Designing a minibinder against an Acinetobacter antirestriction protein

The site on this Acinetobacter antirestriction protein poses a problem of mixed chemistry. Its largely helical surface sets a tryptophan and other nonpolar side chains among amides and charged groups. A binder has to cover the former while offering the latter either a partner or access to water.

The target sequence: MSVKIDAKLITIGNDQVNLMGDYGIEKINYLDMFKKHQNDEENGHHTTQEMWNFLNQLENYIYYFAGDLAGEQYTGGYWSMDNGFFILNGSDDKKIRLESCFGNPYELSLLEFSIVVNLFALSHLCMWAYENNKSLINSLAVFFSDYVKETMKANEDYLQLEAIYTLID

The starting minibinder, 75 residues long: MSFFNYERDDPRYERSLKRIAALILADELPDLSSEEAEELGDEIAEDWIEENPPPYPNPFEDMEAFVKEAIERAR

Folding the sequences together gives this model.
């Protein structure tokens, strides 16, 4: 049974509460992600500088690919890292239209757009790290990419998975 | 490789230091939840910035000492 995403936030008083459970996006920030990576027997312990370097490079690729893919549709905004990957915050009804390499158009929610951007950024960072013999960054990029893909699969009822997979091919 | 070459008004300086502080806290106090580490890291980074404005090319060692001192004061 896959974990399902509930894209709606519930407001209690002045706070937003993301429903986290069997059917929601887990609240797991970058600190949790690094702990999970370090708990894998093969990955070992990493310095603060190495972990920060990974986040900084990933964030820069996120901004680059968001603009490259969406063009004028992307006007910036706040990207949170509270769910294991970078999520562009914005209006629930905002859609971003992307085209595959074969010209097939897809209308994406901000969450779906965020997933596509993260997968492009992580794939590019992984390839760069491999080519430059940056084994830790390579390992982290694979780990974060696998987490995004697992999150997608767990929430297939709420996401256009075929569109996402086609767009990142 | 260039680290922390931020200009005085660049918001990335503050954001980066908050993340560095939270990372150090998570390592030094492994029993903290990630939320607690971020909240405390935000406070510590804000104190750091008041005393250490940009540019600060390589803050990691000095931030580690600063965070460790803040932990000792809280005990």
């Amino acid at each position: 049974m896959s974990v399902k995403i509930d894209a709606k936030l519930i407001t209690i008083g002045n706070d937003q509460v993301n429903l986290m459970g069997d059917y929601g996006i887990e609240k797991i920030n970058y600190l949790d992600m690094f702990k999970k990576h370090q708990n894998d027997e093969e990955n070992g312990h990493h310095t603060t500088q190495e972990m920060w370097n990974f986040l900084n490079q990933l964030e820069n690729y996120i901004y680059y690919f968001a603009g490259d893919l969406a063009g004028e549709q992307y006007t910036g905004g706040y990207w949170s890292m509270d769910n294991g990957f970078f999520i562009l915050n914005g209006s629930d009804d905002k859609k971003i239209r992307l085209e595959s390499c074969f010209g097939n158009p897809y209308e994406l929610s901000l969450l779906e757009f965020s997933i596509v951007v993260n997968l492009f950024a992580l794939s590019h960072l992984c390839m760069w790290a491999y080519e430059n013999n940056k084994s830790l960054i390579n390992s982290l990029a694979v780990f974060f990419s696998d987490y995004v893909k697992e999150t997608m699969k767990a929430n297939e009822d709420y996401l256009q998975l075929e569109a996402i997979y086609t767009l990142i091919d | 490789m260039s680290f922390f070459n931020y200009e005085r008004d660049d918001p990335r300086y503050e954001r980066s230091l908050k993340r560095i502080a939270a990372l150090i806290l998570a390592d030094e106090l492994p029993d903290l939840s990630s939320e607690e580490a971020e909240e405390l890291g935000d406070e510590i980074a804000e104190d750091w910035i008041e005393e250490n404005p940009p540019p600060y090319p390589n803050p990691f060692e000095d931030m580690e000492a600063f965070v460790k001192e803040a932990i000792e004061r809280a005990r």

All structures and changes in binding described here come from computer prediction rather than laboratory measurement.

At the start, the binder's first helix lays S16, I20 and L23 against target W52, while its R15 and R19 form salt bridges with target E59. The second helix meets the target around L31, and the third helix and N-terminal loop add phenylalanines near target W52. Each candidate carries one edit to the best design so far, the incumbent, and is compared with it.

1. The edit F60L replaces a phenylalanine in the binder's third helix that rests against target Q49 and W52. It is expected to hurt binding. The leucine still reaches Q49 but loses W52, and binder L23 and I24 both part from target T48. A smaller, branched side chain probably cannot cover the tryptophan as the ring does.

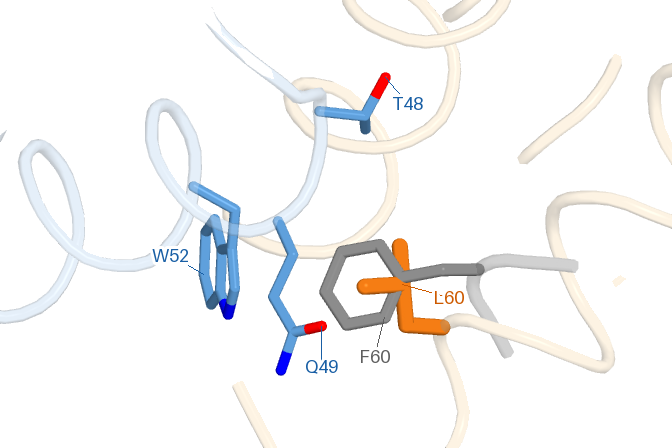
F60L beside target T48, Q49 and W52, with the old side chain gray, the new one orange and target residues blue. Here and below, any dashes link polar atoms that lie close in one sampled model; the discussion ignores those that don't recur across predictions.

2. In the first helix, S16I puts isoleucine in place of a small polar residue lying against target W52. This candidate is predicted to be very harmful. The isoleucine also touches W52, but the binder shifts, and its L23 and I24 lose target T48. The likely cause is that the helix sits too close to the tryptophan to accommodate a branched side chain.

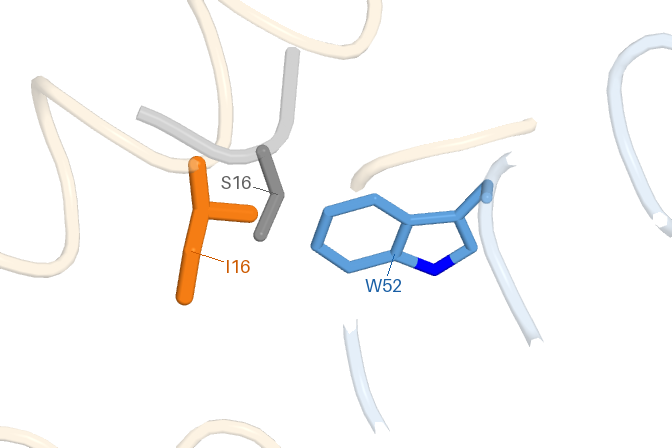
S16I shown with target W52.

3. With F60D, the binder's ring against target Q49 and W52 becomes a short carboxylate. The edit is expected to hurt badly. The aspartate touches both residues and hydrogen bonds to Q49, while binder R12 gains target Y63 and binder I24 loses target T48. Shielding a charge from water probably costs more than the hydrogen bond repays. Together with the leucine result, this suggests a preference for a large nonpolar face here.

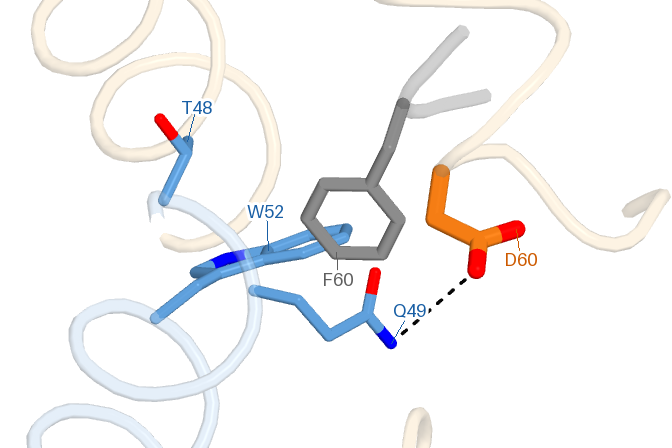
F60D shown with target T48, Q49 and W52.

4. P53E changes a binder loop proline that has no lasting contact with the target. It is predicted to be helpful, and the candidate becomes the incumbent. The glutamate makes no lasting contact either. Elsewhere, binder F3 meets target Q57, binder R12 meets target Y63, and a backbone hydrogen bond joins binder S16 to target W52. Binder E38 moves away from the like charge of target D82, though binder L23 loses target Y30. Replacing a rigid proline may let the binder settle differently, but any such effect is indirect.

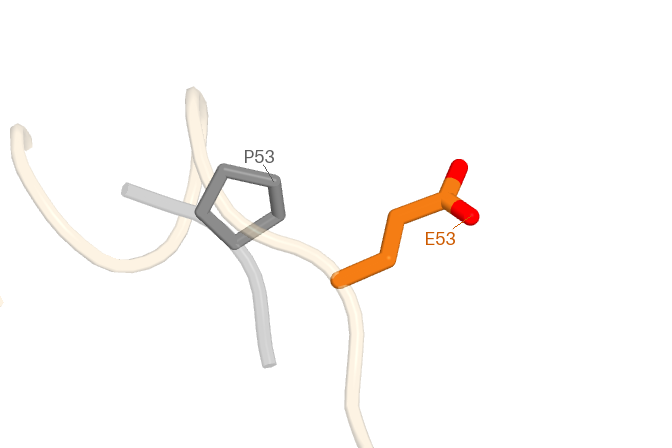
P53E, with no target residue near enough to draw.

5. In the new incumbent, the first helix places D27 against target T48, and D27I makes that residue nonpolar. The change is predicted to be very harmful. The isoleucine lies on target M51 instead, binder S16 loses hydrogen bonds to target W52 and N56, and binder E38 again approaches target D82. The new packing may pull the helix out of line with its polar partners.

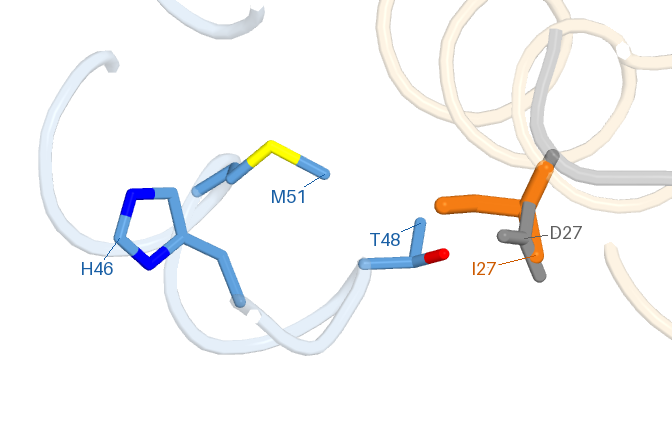
D27I shown with target H46, T48 and M51.

6. I20F enlarges a side chain of the binder's first helix that sits on target W52. This edit is expected to hurt. The phenylalanine keeps W52 and adds target T48, but binder I24 and F60 both lose T48. The ring seems to win its extra contact by crowding out its neighbors.

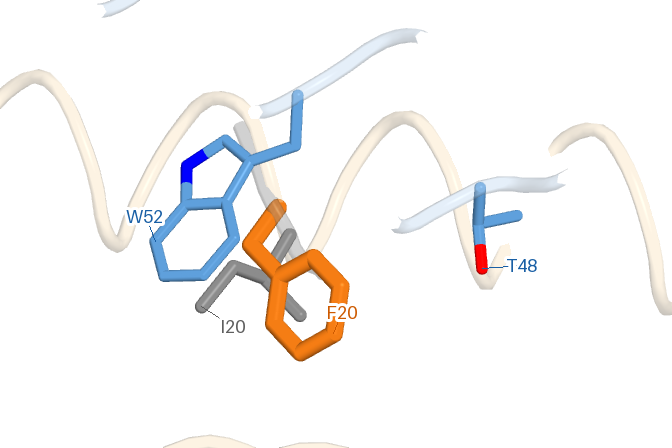
I20F shown with target T48 and W52.

7. At the binder's N-terminus, M1F replaces a methionine with no consistent partner on the target. It is predicted to be harmful. The ring finds target N56, and binder F3 trades target Q57 for W52. Binder R19 and L23 also pick up target F86 and Y30, respectively. These contacts, mostly gains, do not explain the result.

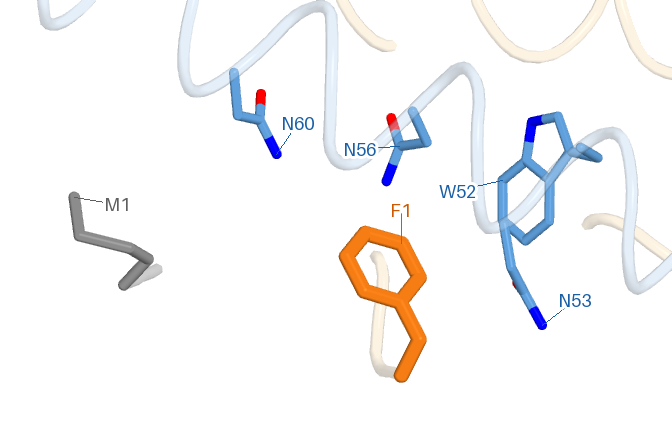
M1F with target W52, N53, N56 and N60, the old binder laid onto the new pose.

8. P59N alters a proline in the binder's third helix that only grazes target W52. The edit is expected to hurt binding. The asparagine holds no contact with the target, and binder I24 and D27 leave target T48, although binder L23 regains target Y30. The proline may matter as a rigid support that positions the neighboring F60.

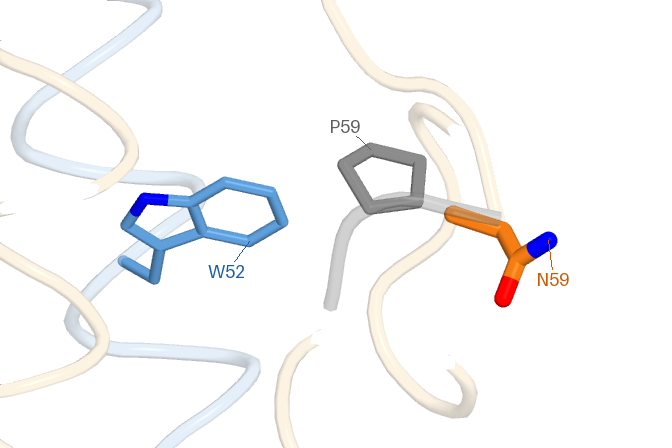
P59N shown with target W52.

9. I20A trims the binder's isoleucine on target W52 to a methyl side chain. This is expected to help, and the candidate takes over as incumbent, carrying P53E with it. The alanine still touches W52. Binder Y6 gains a hydrogen bond to target N60, and binder R12 and L23 settle against target E59 and Y30, respectively, while binder I24 and D27 release target T48. The order of alanine, isoleucine and phenylalanine suggests that less bulk lets the helix seat better over the tryptophan. It also appears that those T48 contacts are dispensable, so their loss alone is a poor explanation for earlier setbacks.

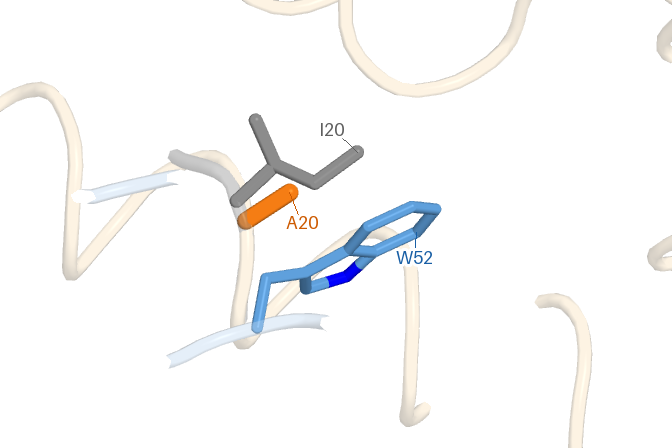
I20A shown with target W52.

10. R19E reverses the charge of a first-helix arginine that lies along target Y30 and L55 and forms a salt bridge with target E59. The reversal is predicted to be harmless but brings no gain, so the incumbent stays. The glutamate keeps both packing contacts while sitting near the like charge of E59. Binder R12 and R15 give up some contacts, and R15 finds the backbone of target W79. The salt bridge seems to contribute little, perhaps because water screens the charges.

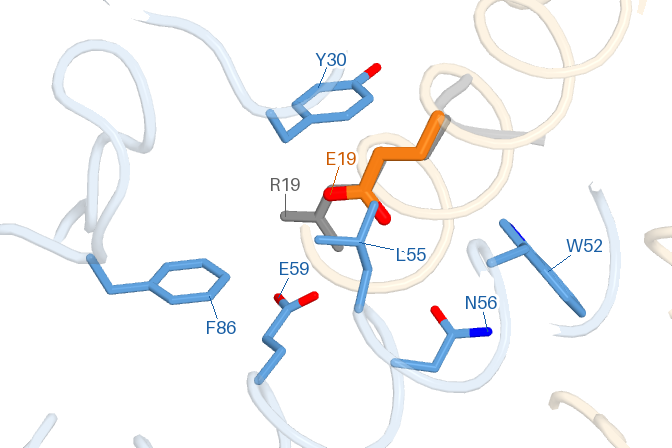
R19E shown with target Y30, W52, L55, N56, E59 and F86.

11. M1N exchanges the binder's terminal methionine, now resting on target N53, for a shorter amide. Predicted binding is about the same, and the edit is not kept. The asparagine merely brushes N53, and binder F3 gains target W52. The methionine's contact is probably minor, although the earlier phenylalanine warns that not every substitute is tolerated.

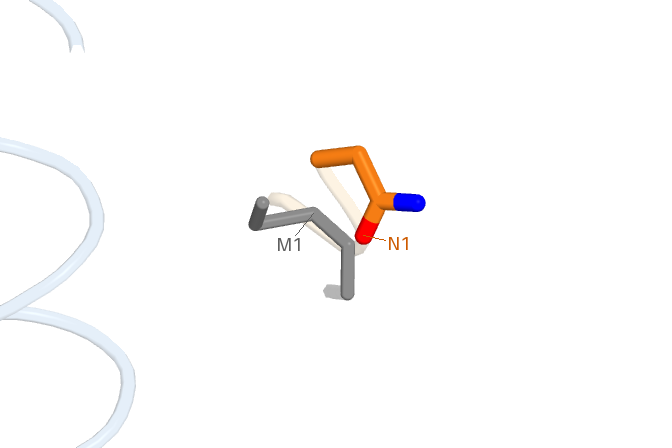
M1N, the old binder laid onto the new pose, with no target residue near enough to draw.

12. In the second helix, E38Q removes the charge from a glutamate that skims target N29, Y30 and L31. It is expected neither to help nor to hurt, and the incumbent stands. The glutamine makes the same light contacts, while binder S16 loses a hydrogen bond to target W52 and binder L23 loses target Y30. Charge appears to matter little at this edge.

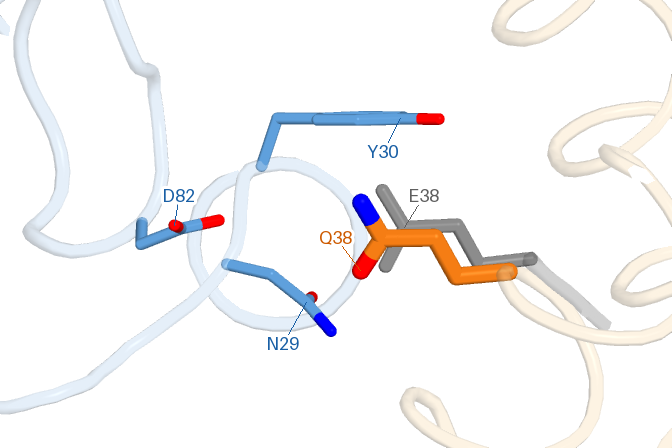
E38Q shown with target N29, Y30 and D82.

13. Y6V replaces a tyrosine in the binder's N-terminal loop that hydrogen bonds to target N60. The edit is predicted to be harmless, without displacing the incumbent. The valine has no stable partner, binder F4 loses target W52, and binder D27 regains target T48. A loop hydrogen bond may be worth little when water can take its place.

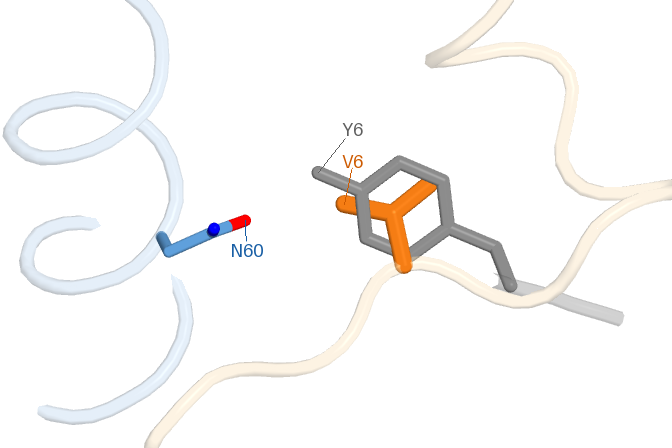
Y6V shown with target N60.

14. R19A cuts back the binder's arginine that spans target Y30, L55 and E59. This too is predicted to be harmless, and the incumbent is retained. The alanine keeps only Y30. Binder R15 gives up its hydrogen bond to target Y63 and leans on target E59 and F86, which may compensate. Since glutamate and alanine both serve, neither the positive charge nor the length of R19 seems necessary.

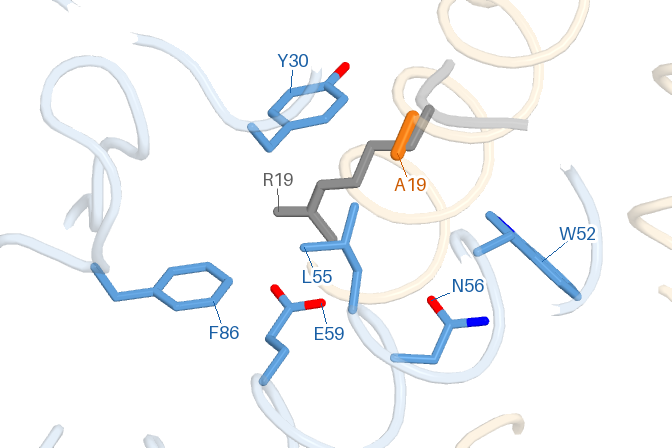
R19A shown with target Y30, W52, L55, N56, E59 and F86.

15. L23R substitutes arginine for the first-helix leucine that nestles among target Y30, L31, F34, T48, M51 and W52. It is expected to hurt severely. The candidate cannot be placed reliably on the target, so its contacts are unknown. This mostly nonpolar pocket presumably offers neither room nor a partner for a long, charged side chain.

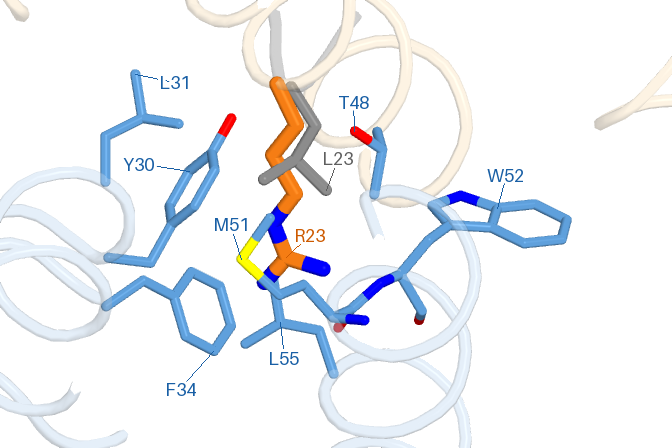
L23R laid onto the earlier design's pose, with target Y30, L31, F34, T48, M51, W52 and L55.

The best design overall is candidate 9, which combines P53E and I20A. It is predicted to bind far better than the starting design, and its interface is modelled with confidence.

Its sequence: MSFFNYERDDPRYERSLKRAAALILADELPDLSSEEAEELGDEIAEDWIEENEPPYPNPFEDMEAFVKEAIERAR

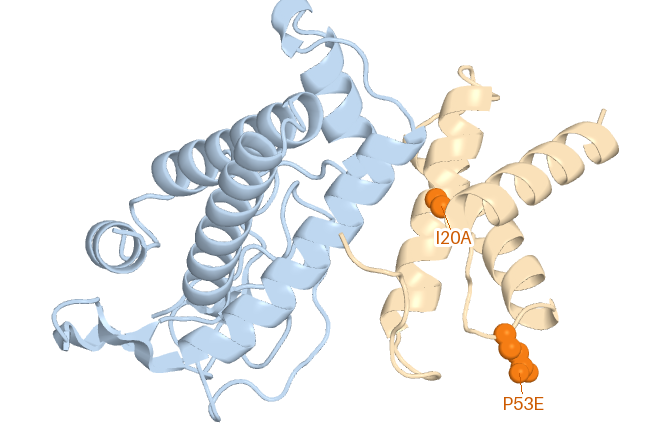
The final complex, with the target pale blue, the binder pale orange and the side chains changed by I20A and P53E as orange spheres.

The predictions favor a binder that fits closely around target W52 and fills the nonpolar pocket beside it. On the binder, that means leucine at 23 for the pocket, an aromatic ring at 60 with proline before it, and small residues where the first helix crosses the tryptophan: alanine at 20, and serine at 16 to hydrogen bond with target W52 and N56. They also favor glutamate over proline at loop position 53, and aspartate over isoleucine at 27.

Around this core, binder R12 and R15 engage the target's E59, N60 and Y63 region, and binder S34 hydrogen bonds to target D32 and K35, though no candidate tests these positions. Binder positions 6, 19 and 38 tolerate the substitutions tried. What the predictions disfavor is added bulk at 16 or 20, a charged side chain at 23 or 60, and phenylalanine at the N-terminus.